Engineer: The target is an anaerobic benzoate catabolism transcriptional regulator from Coriobacteriia, possibly a single domain: MDESRFRNTRIELGSTIKRLRVAQGLSQRKLALMIGMDYSYICNIENGRANASIDALLKIADGLGVRLRDLIP

The starting antibody Fv is: VH: EVQLVQSGAEVKKPGSSVKVSCKASGGTFSSARISWVRQAPGQGLEWMGVIYVIVDLANYAQKFQGRVTITADESTSTAYMELSSLRSEDTAVYYCARSSFSYSRTALAYWGQGTLVTVSS VL: NFMLTQPHSVSESPGKTVTISCTRSSGSIDPGYLQWYQQRPGSAPTTVIYEESKRPSGVPDRFSGSIDSSSNSASLTISGLKTEDEADYYCQSLDIDTNSLVFGGGTKLTVL

In silico complex, binder last:
Amino acid sequence: MDESRFRNTRIELGSTIKRLRVAQGLSQRKLALMIGMDYSYICNIENGRANASIDALLKIADGLGVRLRDLIP
Amino acid sequence: EVQLVQSGAEVKKPGSSVKVSCKASGGTFSSARISWVRQAPGQGLEWMGVIYVIVDLANYAQKFQGRVTITADESTSTAYMELSSLRSEDTAVYYCARSSFSYSRTALAYWGQGTLVTVSS
Amino acid sequence: NFMLTQPHSVSESPGKTVTISCTRSSGSIDPGYLQWYQQRPGSAPTTVIYEESKRPSGVPDRFSGSIDSSSNSASLTISGLKTEDEADYYCQSLDIDTNSLVFGGGTKLTVL
């Protein structure tokens, strides 16, 4: 699998998370509080800097009221 | 078992406001997402908005933006919906509803009994 | 921003099968976030189907839900109709871009 595709996928995933969070009026800190996740980890995921675990993405999806598939590009 | 008990029926004049309460028991109130849904006589269900209790954040349907305020009081496990500048077309039964951990977060699993608000001169 | 369109009314005899449709006007119904509610006169709605096809505990298996991507619609199917099934039925979805719940217009089911 192309290494640039991994980085591009993380950027797309992070962009989707940010869009859905902003649409709900949630700050990164409020989302972090809501799902019990570290604020800086959410920030890094949204900016494509983290290799997010499946469990992290499941928590984010749950907090945003969507399915995991809606986060995955 | 989650139960939602709403305040009693109200009769209001046009131009006034109404505040309907929704007291929750069972489950954990702080993690609740409580929606408000109304139903005019003979009409369908219309979503008004939601509050995410844990972060004290409300989102409103565009139709009600500026007229509706949804709040929650964790100390009494009670959610509130206030609708201002009432008109006759606001005559409806107002429901509070919340999701269950067993269902999707968008499914409204538990419903209050409804509160009839009648707006007449 | 989308609408969910349901037939205004459907009717069928006891013991038979009825299908109530729910068509999404724009954007894909899949992923549906599709719920179905039953509302008897004078009562609050209750959930009969969630997440397109799942039944809450206590809902009989003669209630089933499905999605048809080619027609951009969901269906609630009630087999072995009973007189107590006479009610209004609403589909509901999520507009994920605005985090808003959208209800269909409702269908009155009459059991003759």
């Amino acid at each position: 699998m192309d290494e640039s595709r991994f980085r591009n996928t993380r950027i797309e995933l992070g962009s989707t998370i940010k869009r859905l969070r902003v649409a709900q009026g949630l700050s990164q800190r409020k989302l972090a509080l809501m799902i019990g996740m570290d604020y800086s980890y959410i920030c890094n995921i949204e900016n494509g800097r983290a290799n997010a675990s499946i469990d992290a993405l499941l928590k984010i999806a749950d907090g945003l009221g969507v399915r995991l598939r809606d986060l995955i590009p | 078992e989650v139960q939602l008990v709403q305040s009693g029926a109200e009769v209001k004049k046009p131009g006034s406001s109404v505040k309907v309460s929704c007291k929750a028991s069972g489950g954990t109130f702080s993690s609740a997402r409580i929606s408000w849904v109304r139903q005019a006589p003979g009409q369908g269900l219309e979503w008004m908005g939601v509050i995410y209790v844990i972060v004290d954040l409300a989102n409103y349907a565009q139709k009600f933006q500026g007229r509706v305020t949804i709040t929650a009081d964790e100390s009494t496990s009670t959610a509130y919906m206030e609708l201002s500048s009432l008109r006759s077309e606001d005559t409806a039964v107002y429901y509070c509803a919340r999701s269950s951990f067993s269902y999707s977060r968008t499914a409204l699993a538990y419903w209050g009994q409804g509160t009839l608000v009648t707006v007449s001169s | 921003n989308f609408m969910l369109t349901q037939p205004h009314s459907v009717s069928e005899s006891p013991g038979k099968t009825v299908t109530i449709s729910c068509t999404r006007s724009s954007g894909s119904i899949d992923p549906g976030y599709l719920q179905w509610y039953q509302q008897r006169p004078g009562s609050a709605p209750t959930t009969v189907i969630y997440e397109e096809s799942k039944r809450p505990s206590g809902v009989p298996d003669r209630f089933s839900g499905s999605i048809d991507s080619s027609s951009n619609s969901a269906s609630l199917t009630i087999s072995g109709l009973k007189t107590e099934d006479e009610a209004d039925y609403y589909c509901q979805s999520l507009d994920i871009d605005t985090n808003s719940l959208v209800f269909g217009g409702g269908t009155k089911l009459t059991v003759l």

How does it sit?

Analyst: All structures and outcomes here are computed predictions, untested by experiment. Numbering is sequential along each chain; HC and LC mark heavy- and light-chain residues, and unmarked residues are the target's.

HC Y52, HC I54, HC V55 and HC L57 cover a largely hydrophobic patch of L26, K30, L33 and M34. HC R33 hydrogen-bonds to the backbone of D62 and G63, while LC Y33 lies against V66, R67 and D70. Salt bridges join HC R105 to D62, LC E52 to R67 and LC D97 to R19.

Engineer: Is HC L57F with HC R105K a gain or a loss?

Analyst: Seemingly a loss. Leucine touches L26 and arginine pairs with D62, but the variant has no reliable placement, leaving the cause unclear.

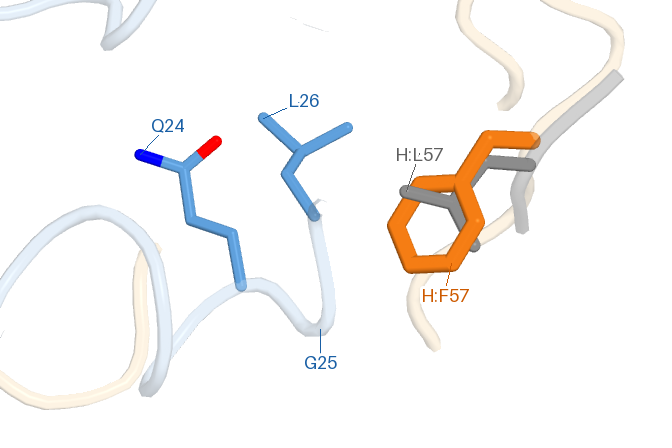
HC L57F near Q24, G25 and L26, with the old side chain gray, the new orange and target residues blue. Only one of the repeated predictions is pictured each time, with dashes for its possible hydrogen bonds; the text follows the consensus of the predictions, so the two can differ.

Engineer: Has binding improved with HC L57V?

Analyst: Yes, predicted binding improves greatly, making this the current lead. Valine keeps L26 and adds K30. HC Y52 also reaches L26, and the HC V55 backbone hydrogen-bonds to K30, suggesting that a shorter side chain lets the loop settle closer.

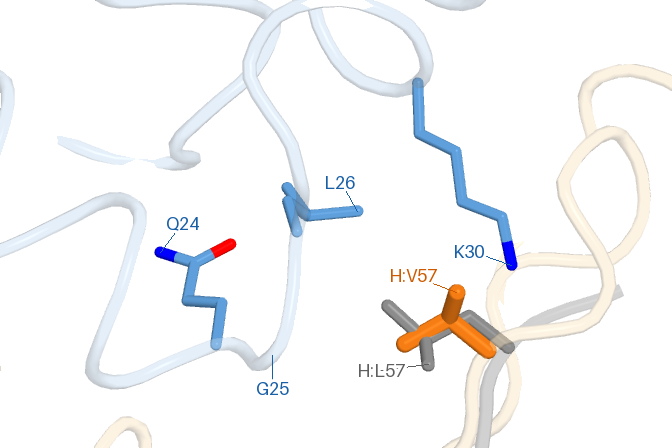
HC L57V near L26 and K30.

Engineer: Does HC V57A make a better or worse binder?

Analyst: A far worse one, as modelled, with no convincing pose. Alanine is probably too small to fill valine's space against L26 and K30.

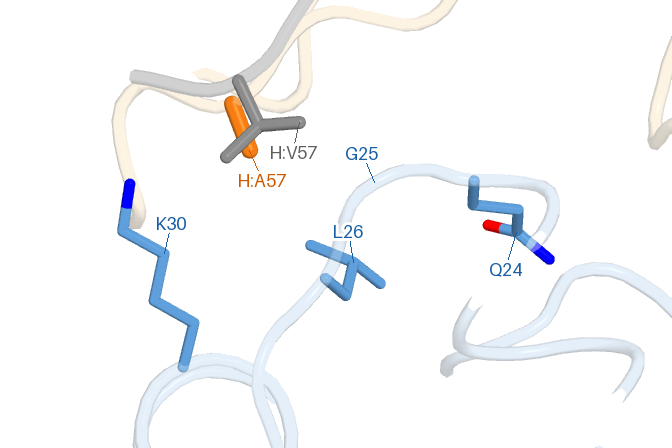
HC V57A near L26 and K30.

Engineer: Does HC R33P with LC E52D improve binding?

Analyst: No, predicted binding is much worse, and placement becomes uncertain. Proline cannot donate arginine's hydrogen bonds to D62 and G63, and the shorter aspartate may miss R67. Either could be responsible.

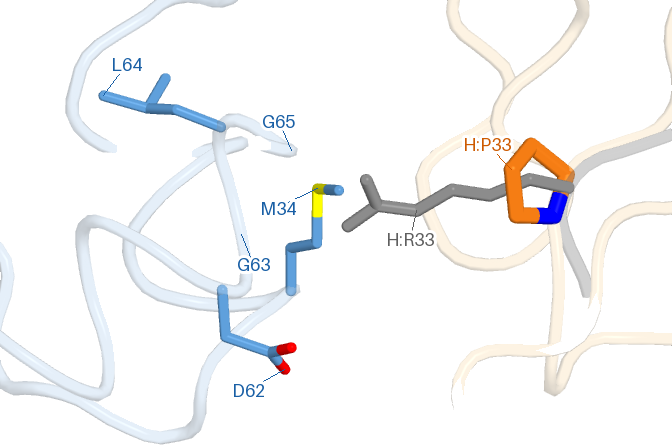
HC R33P near D62 and G63.

Engineer: True or false: LC Y33R with LC I96V binds less well than the current lead.

Analyst: True, far less well in the prediction. Arginine pairs with D70 but puts positive charge beside R67, whose bridge to LC E52 disappears. Both changed positions also lose V66.

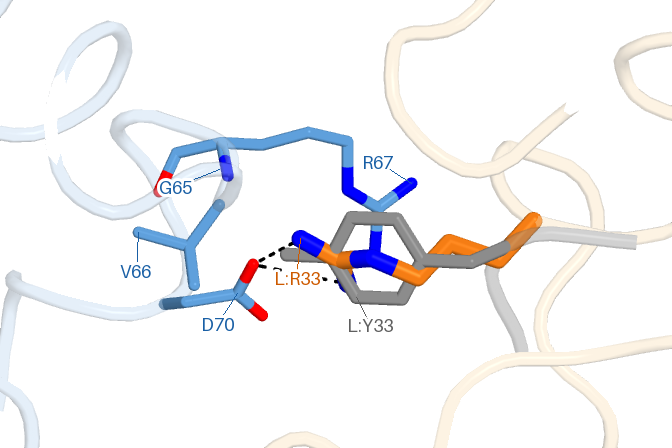
LC Y33R near V66, R67 and D70.

Engineer: Would HC R105Y hurt binding?

Analyst: No real effect is expected. Tyrosine still touches D62, losing the backbone hydrogen bond there and the G65 contact, so those seem dispensable. Arginine stays.

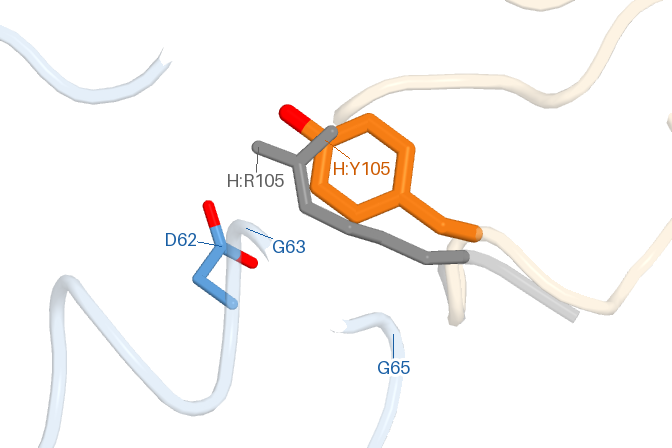
HC R105Y near D62 and G65.

Engineer: Is HC V55T a gain or a loss?

Analyst: Seemingly a large loss, with no dependable pose. Threonine nearly matches valine's shape, but burying its hydroxyl against L33, M34 and the hydrocarbon stem of K30 is probably costly.

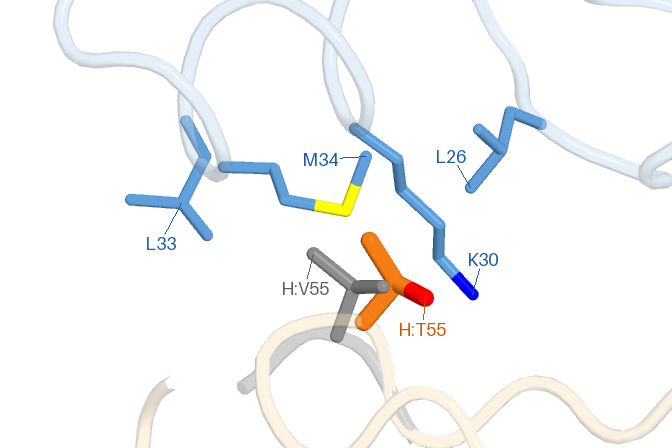
HC V55T laid onto the earlier pose, near K30, L33 and M34.

Engineer: Has binding improved with HC I54L and LC N99G?

Analyst: Yes, in the prediction, and both join the current lead. The contacts don't explain it: packing at M34 and Q24, respectively, fades to a graze, and HC Y52 loses its packing against Q24.

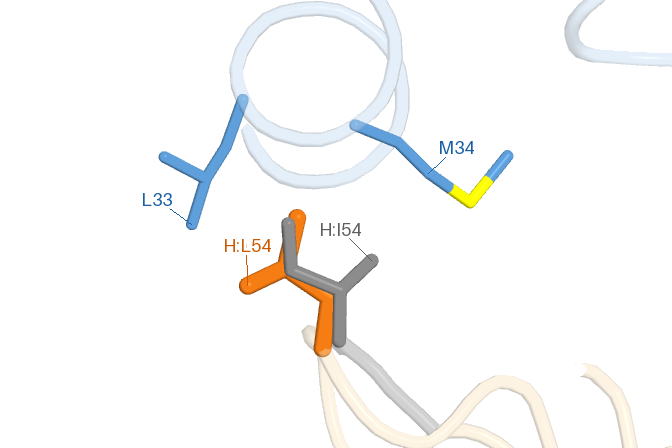
HC I54L near L33 and M34.

Engineer: Do HC Y52D and LC Y33A make a better or worse binder?

Analyst: A much worse one, as computed. Aspartate keeps M34 but loses Q24 and L26. Alanine gives up the ring's packing and both hydrogen bonds, merely brushing R67. Both changes may contribute.

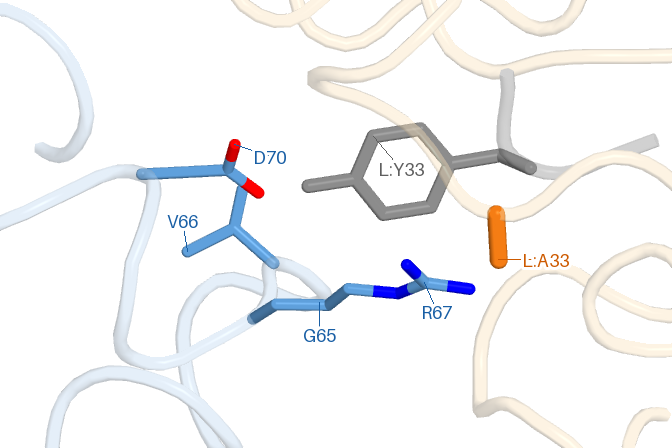
LC Y33A near V66, R67 and D70.

Engineer: Does HC Y52F with HC R105E improve binding?

Analyst: No, it's predicted to be roughly neutral, so neither is kept. Phenylalanine retains L26 and M34 and trades the Q24 hydrogen bond for packing. HC 105 hardly meets the target before or after, perhaps explaining why reversing its charge is tolerated.

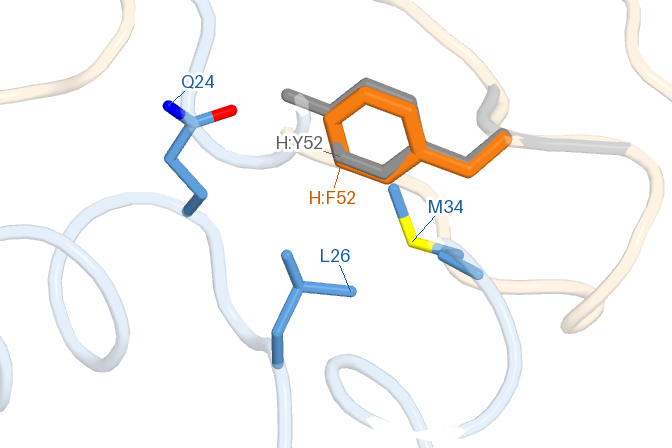
HC Y52F near Q24, L26 and M34.

Engineer: True or false: HC V55L with LC I96M weakens binding.

Analyst: True, the predicted drop is large. Leucine keeps valine's contacts, while methionine holds L20 and D70 but loses V66. These sites may need an exact shape, though this round cannot separate them.

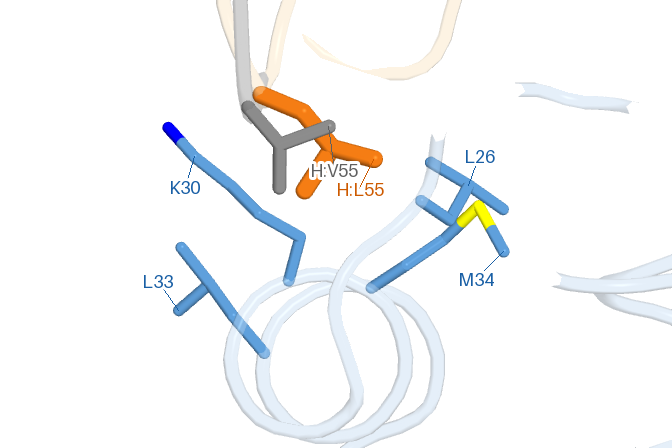
HC V55L near K30, L33 and M34.

Engineer: Would LC G32S with LC D97P hurt?

Analyst: Yes, it's predicted to hurt. Serine, like glycine, only skims R67. Proline gives up the R19 salt bridge for glancing contact with L20 and A23, which seems the likelier cause.

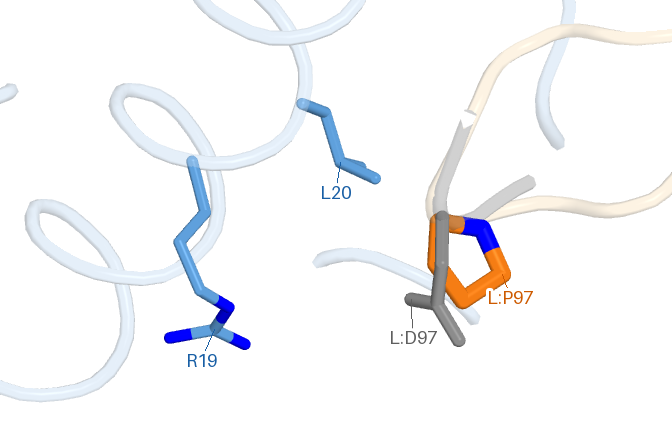
LC D97P near R19 and L20.

Engineer: Is HC N59S with LC G32E a gain or a loss?

Analyst: Seemingly a wash, so the current lead stands. Glutamate gains a salt bridge to R67, possibly offset by serine's looser contact with Q24 and by LC D30 approaching the like-charged D70.

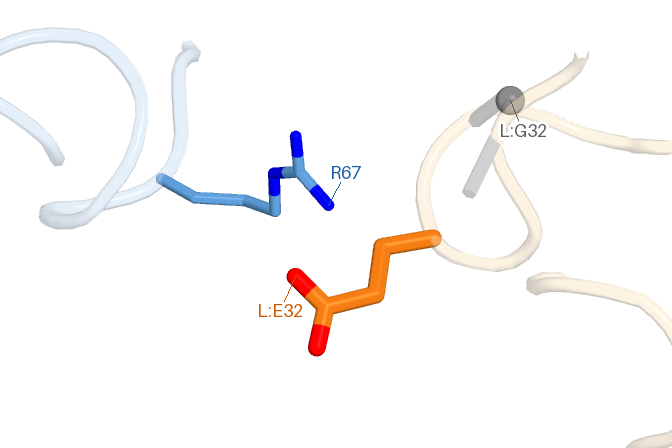
LC G32E near R67, with the old binder laid onto the new pose.

Engineer: Has binding improved with HC Y52Q?

Analyst: No, modelled binding is on a par, and tyrosine stays. Glutamine loses L26 but keeps M34 and the Q24 hydrogen bond, so a ring appears unnecessary here.

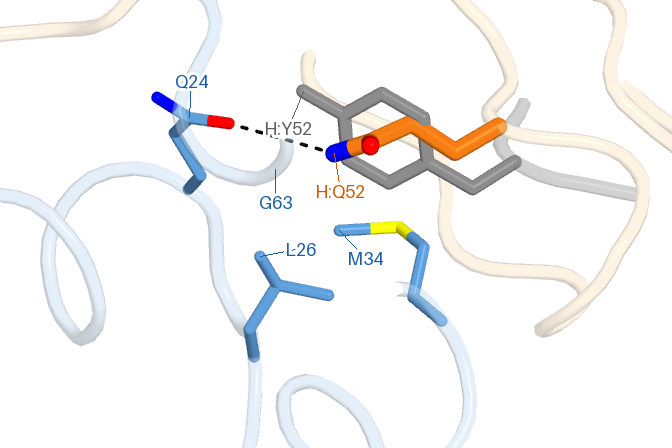
HC Y52Q near Q24, L26 and M34.

Engineer: Do LC Y33D and LC E52Y make a better or worse binder?

Analyst: Far worse, by prediction. Neither new residue holds a lasting contact. LC E52 only grazes R67 in the current lead, so losing the ring against V66, R67 and D70 probably matters more.

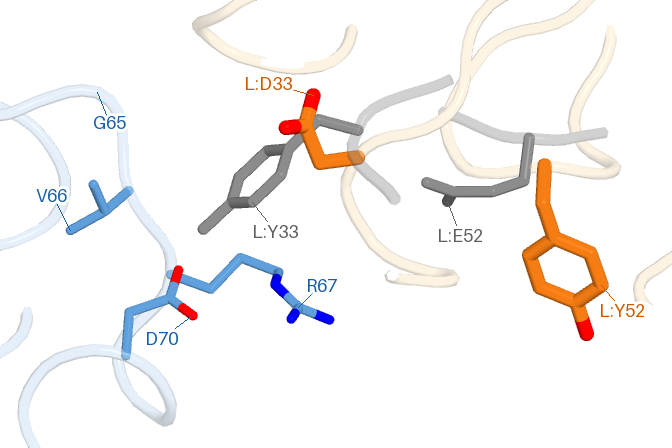
LC Y33D and LC E52Y near V66, R67 and D70.

Engineer: Does LC D97W with LC T98W improve binding?

Analyst: No, computed binding worsens. LC W97 rests against R19 and L20 but cannot form the salt bridge, while LC 98 stays marginal at A23. Added bulk apparently fails to replace the charge pair.

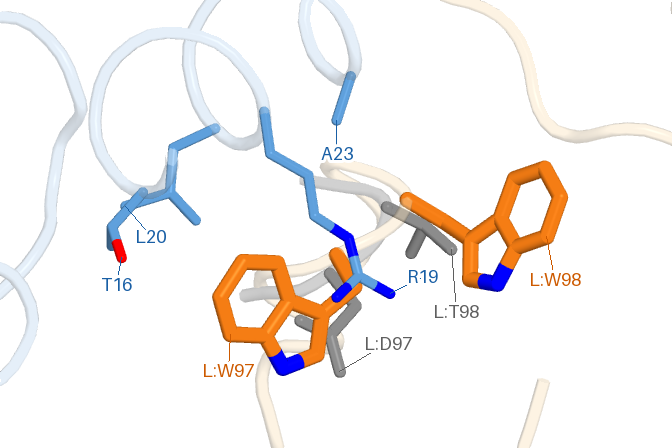
LC D97W and LC T98W near R19, L20 and A23.

Engineer: True or false: HC Y52I with LC P31T binds less well than the current lead.

Analyst: False; it's predicted to bind better, and both carry forward. Isoleucine keeps L26 and M34, HC R33 takes over hydrogen bonding to Q24, and HC N59 bonds to the A23 backbone. Threonine loses proline's contacts with R67 and R69, and LC Y33 loses both hydrogen bonds. The heavy-chain gains may outweigh this, but neither change is isolated.

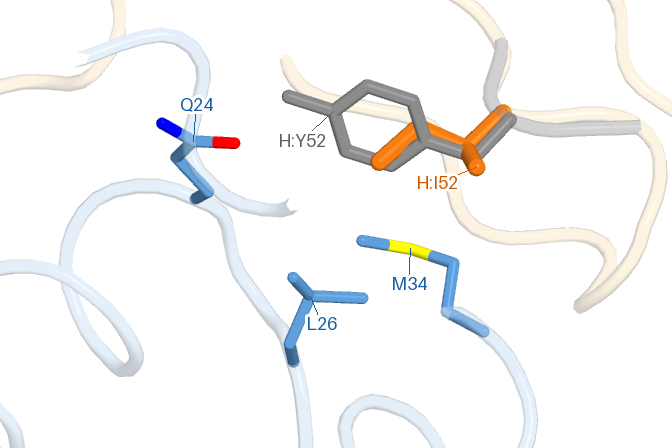
HC Y52I near Q24, L26 and M34.

Engineer: Would HC L54D with LC Y33R hurt?

Analyst: Yes, it's predicted to hurt badly. Aspartate largely lets go of the hydrophobic M34, while arginine loses G65 and V66 and may be repelled by R67.

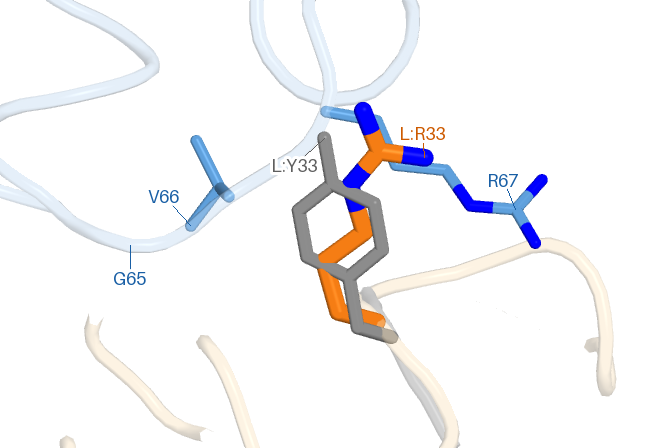
LC Y33R near G65, V66 and R67.

Engineer: Which design ranks best overall?

Analyst: The one carrying HC Y52I, HC I54L, HC L57V, LC P31T and LC N99G. It has a confidently modelled interface and far better predicted binding than the start: VH: EVQLVQSGAEVKKPGSSVKVSCKASGGTFSSARISWVRQAPGQGLEWMGVIIVLVDVANYAQKFQGRVTITADESTSTAYMELSSLRSEDTAVYYCARSSFSYSRTALAYWGQGTLVTVSS VL: NFMLTQPHSVSESPGKTVTISCTRSSGSIDTGYLQWYQQRPGSAPTTVIYEESKRPSGVPDRFSGSIDSSSNSASLTISGLKTEDEADYYCQSLDIDTGSLVFGGGTKLTVL

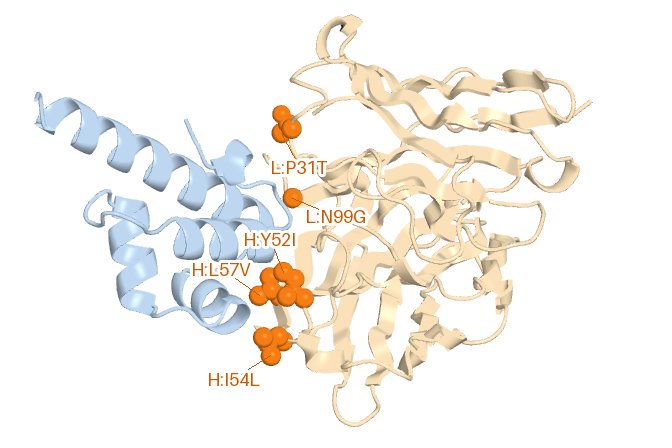
The final complex, with the target pale blue, the binder pale orange and side chains differing from the start as orange spheres.

Engineer: What does this target want from a binder?

Analyst: The predictions favor closely fitted hydrophobic side chains over L26, K30, L33 and M34. The clearest evidence is for valine, which beats leucine and alanine at HC 57 and threonine at HC 55. Isoleucine at HC 52 and leucine at HC 54 complete that patch, though HC 52, like HC 105, tolerates varied chemistry.

On the evidence of paired changes, they also favor HC R33 donating hydrogen bonds near G63, LC Y33 lying across V66 and R67, LC I96 against L20 and V66, and an acidic LC D97 facing R19. That tyrosine's packing seems to matter more than its hydrogen bonds.

They disfavor aspartate in the hydrophobic patch, positive charge beside R67, and replacing LC Y33 with a small or charged residue.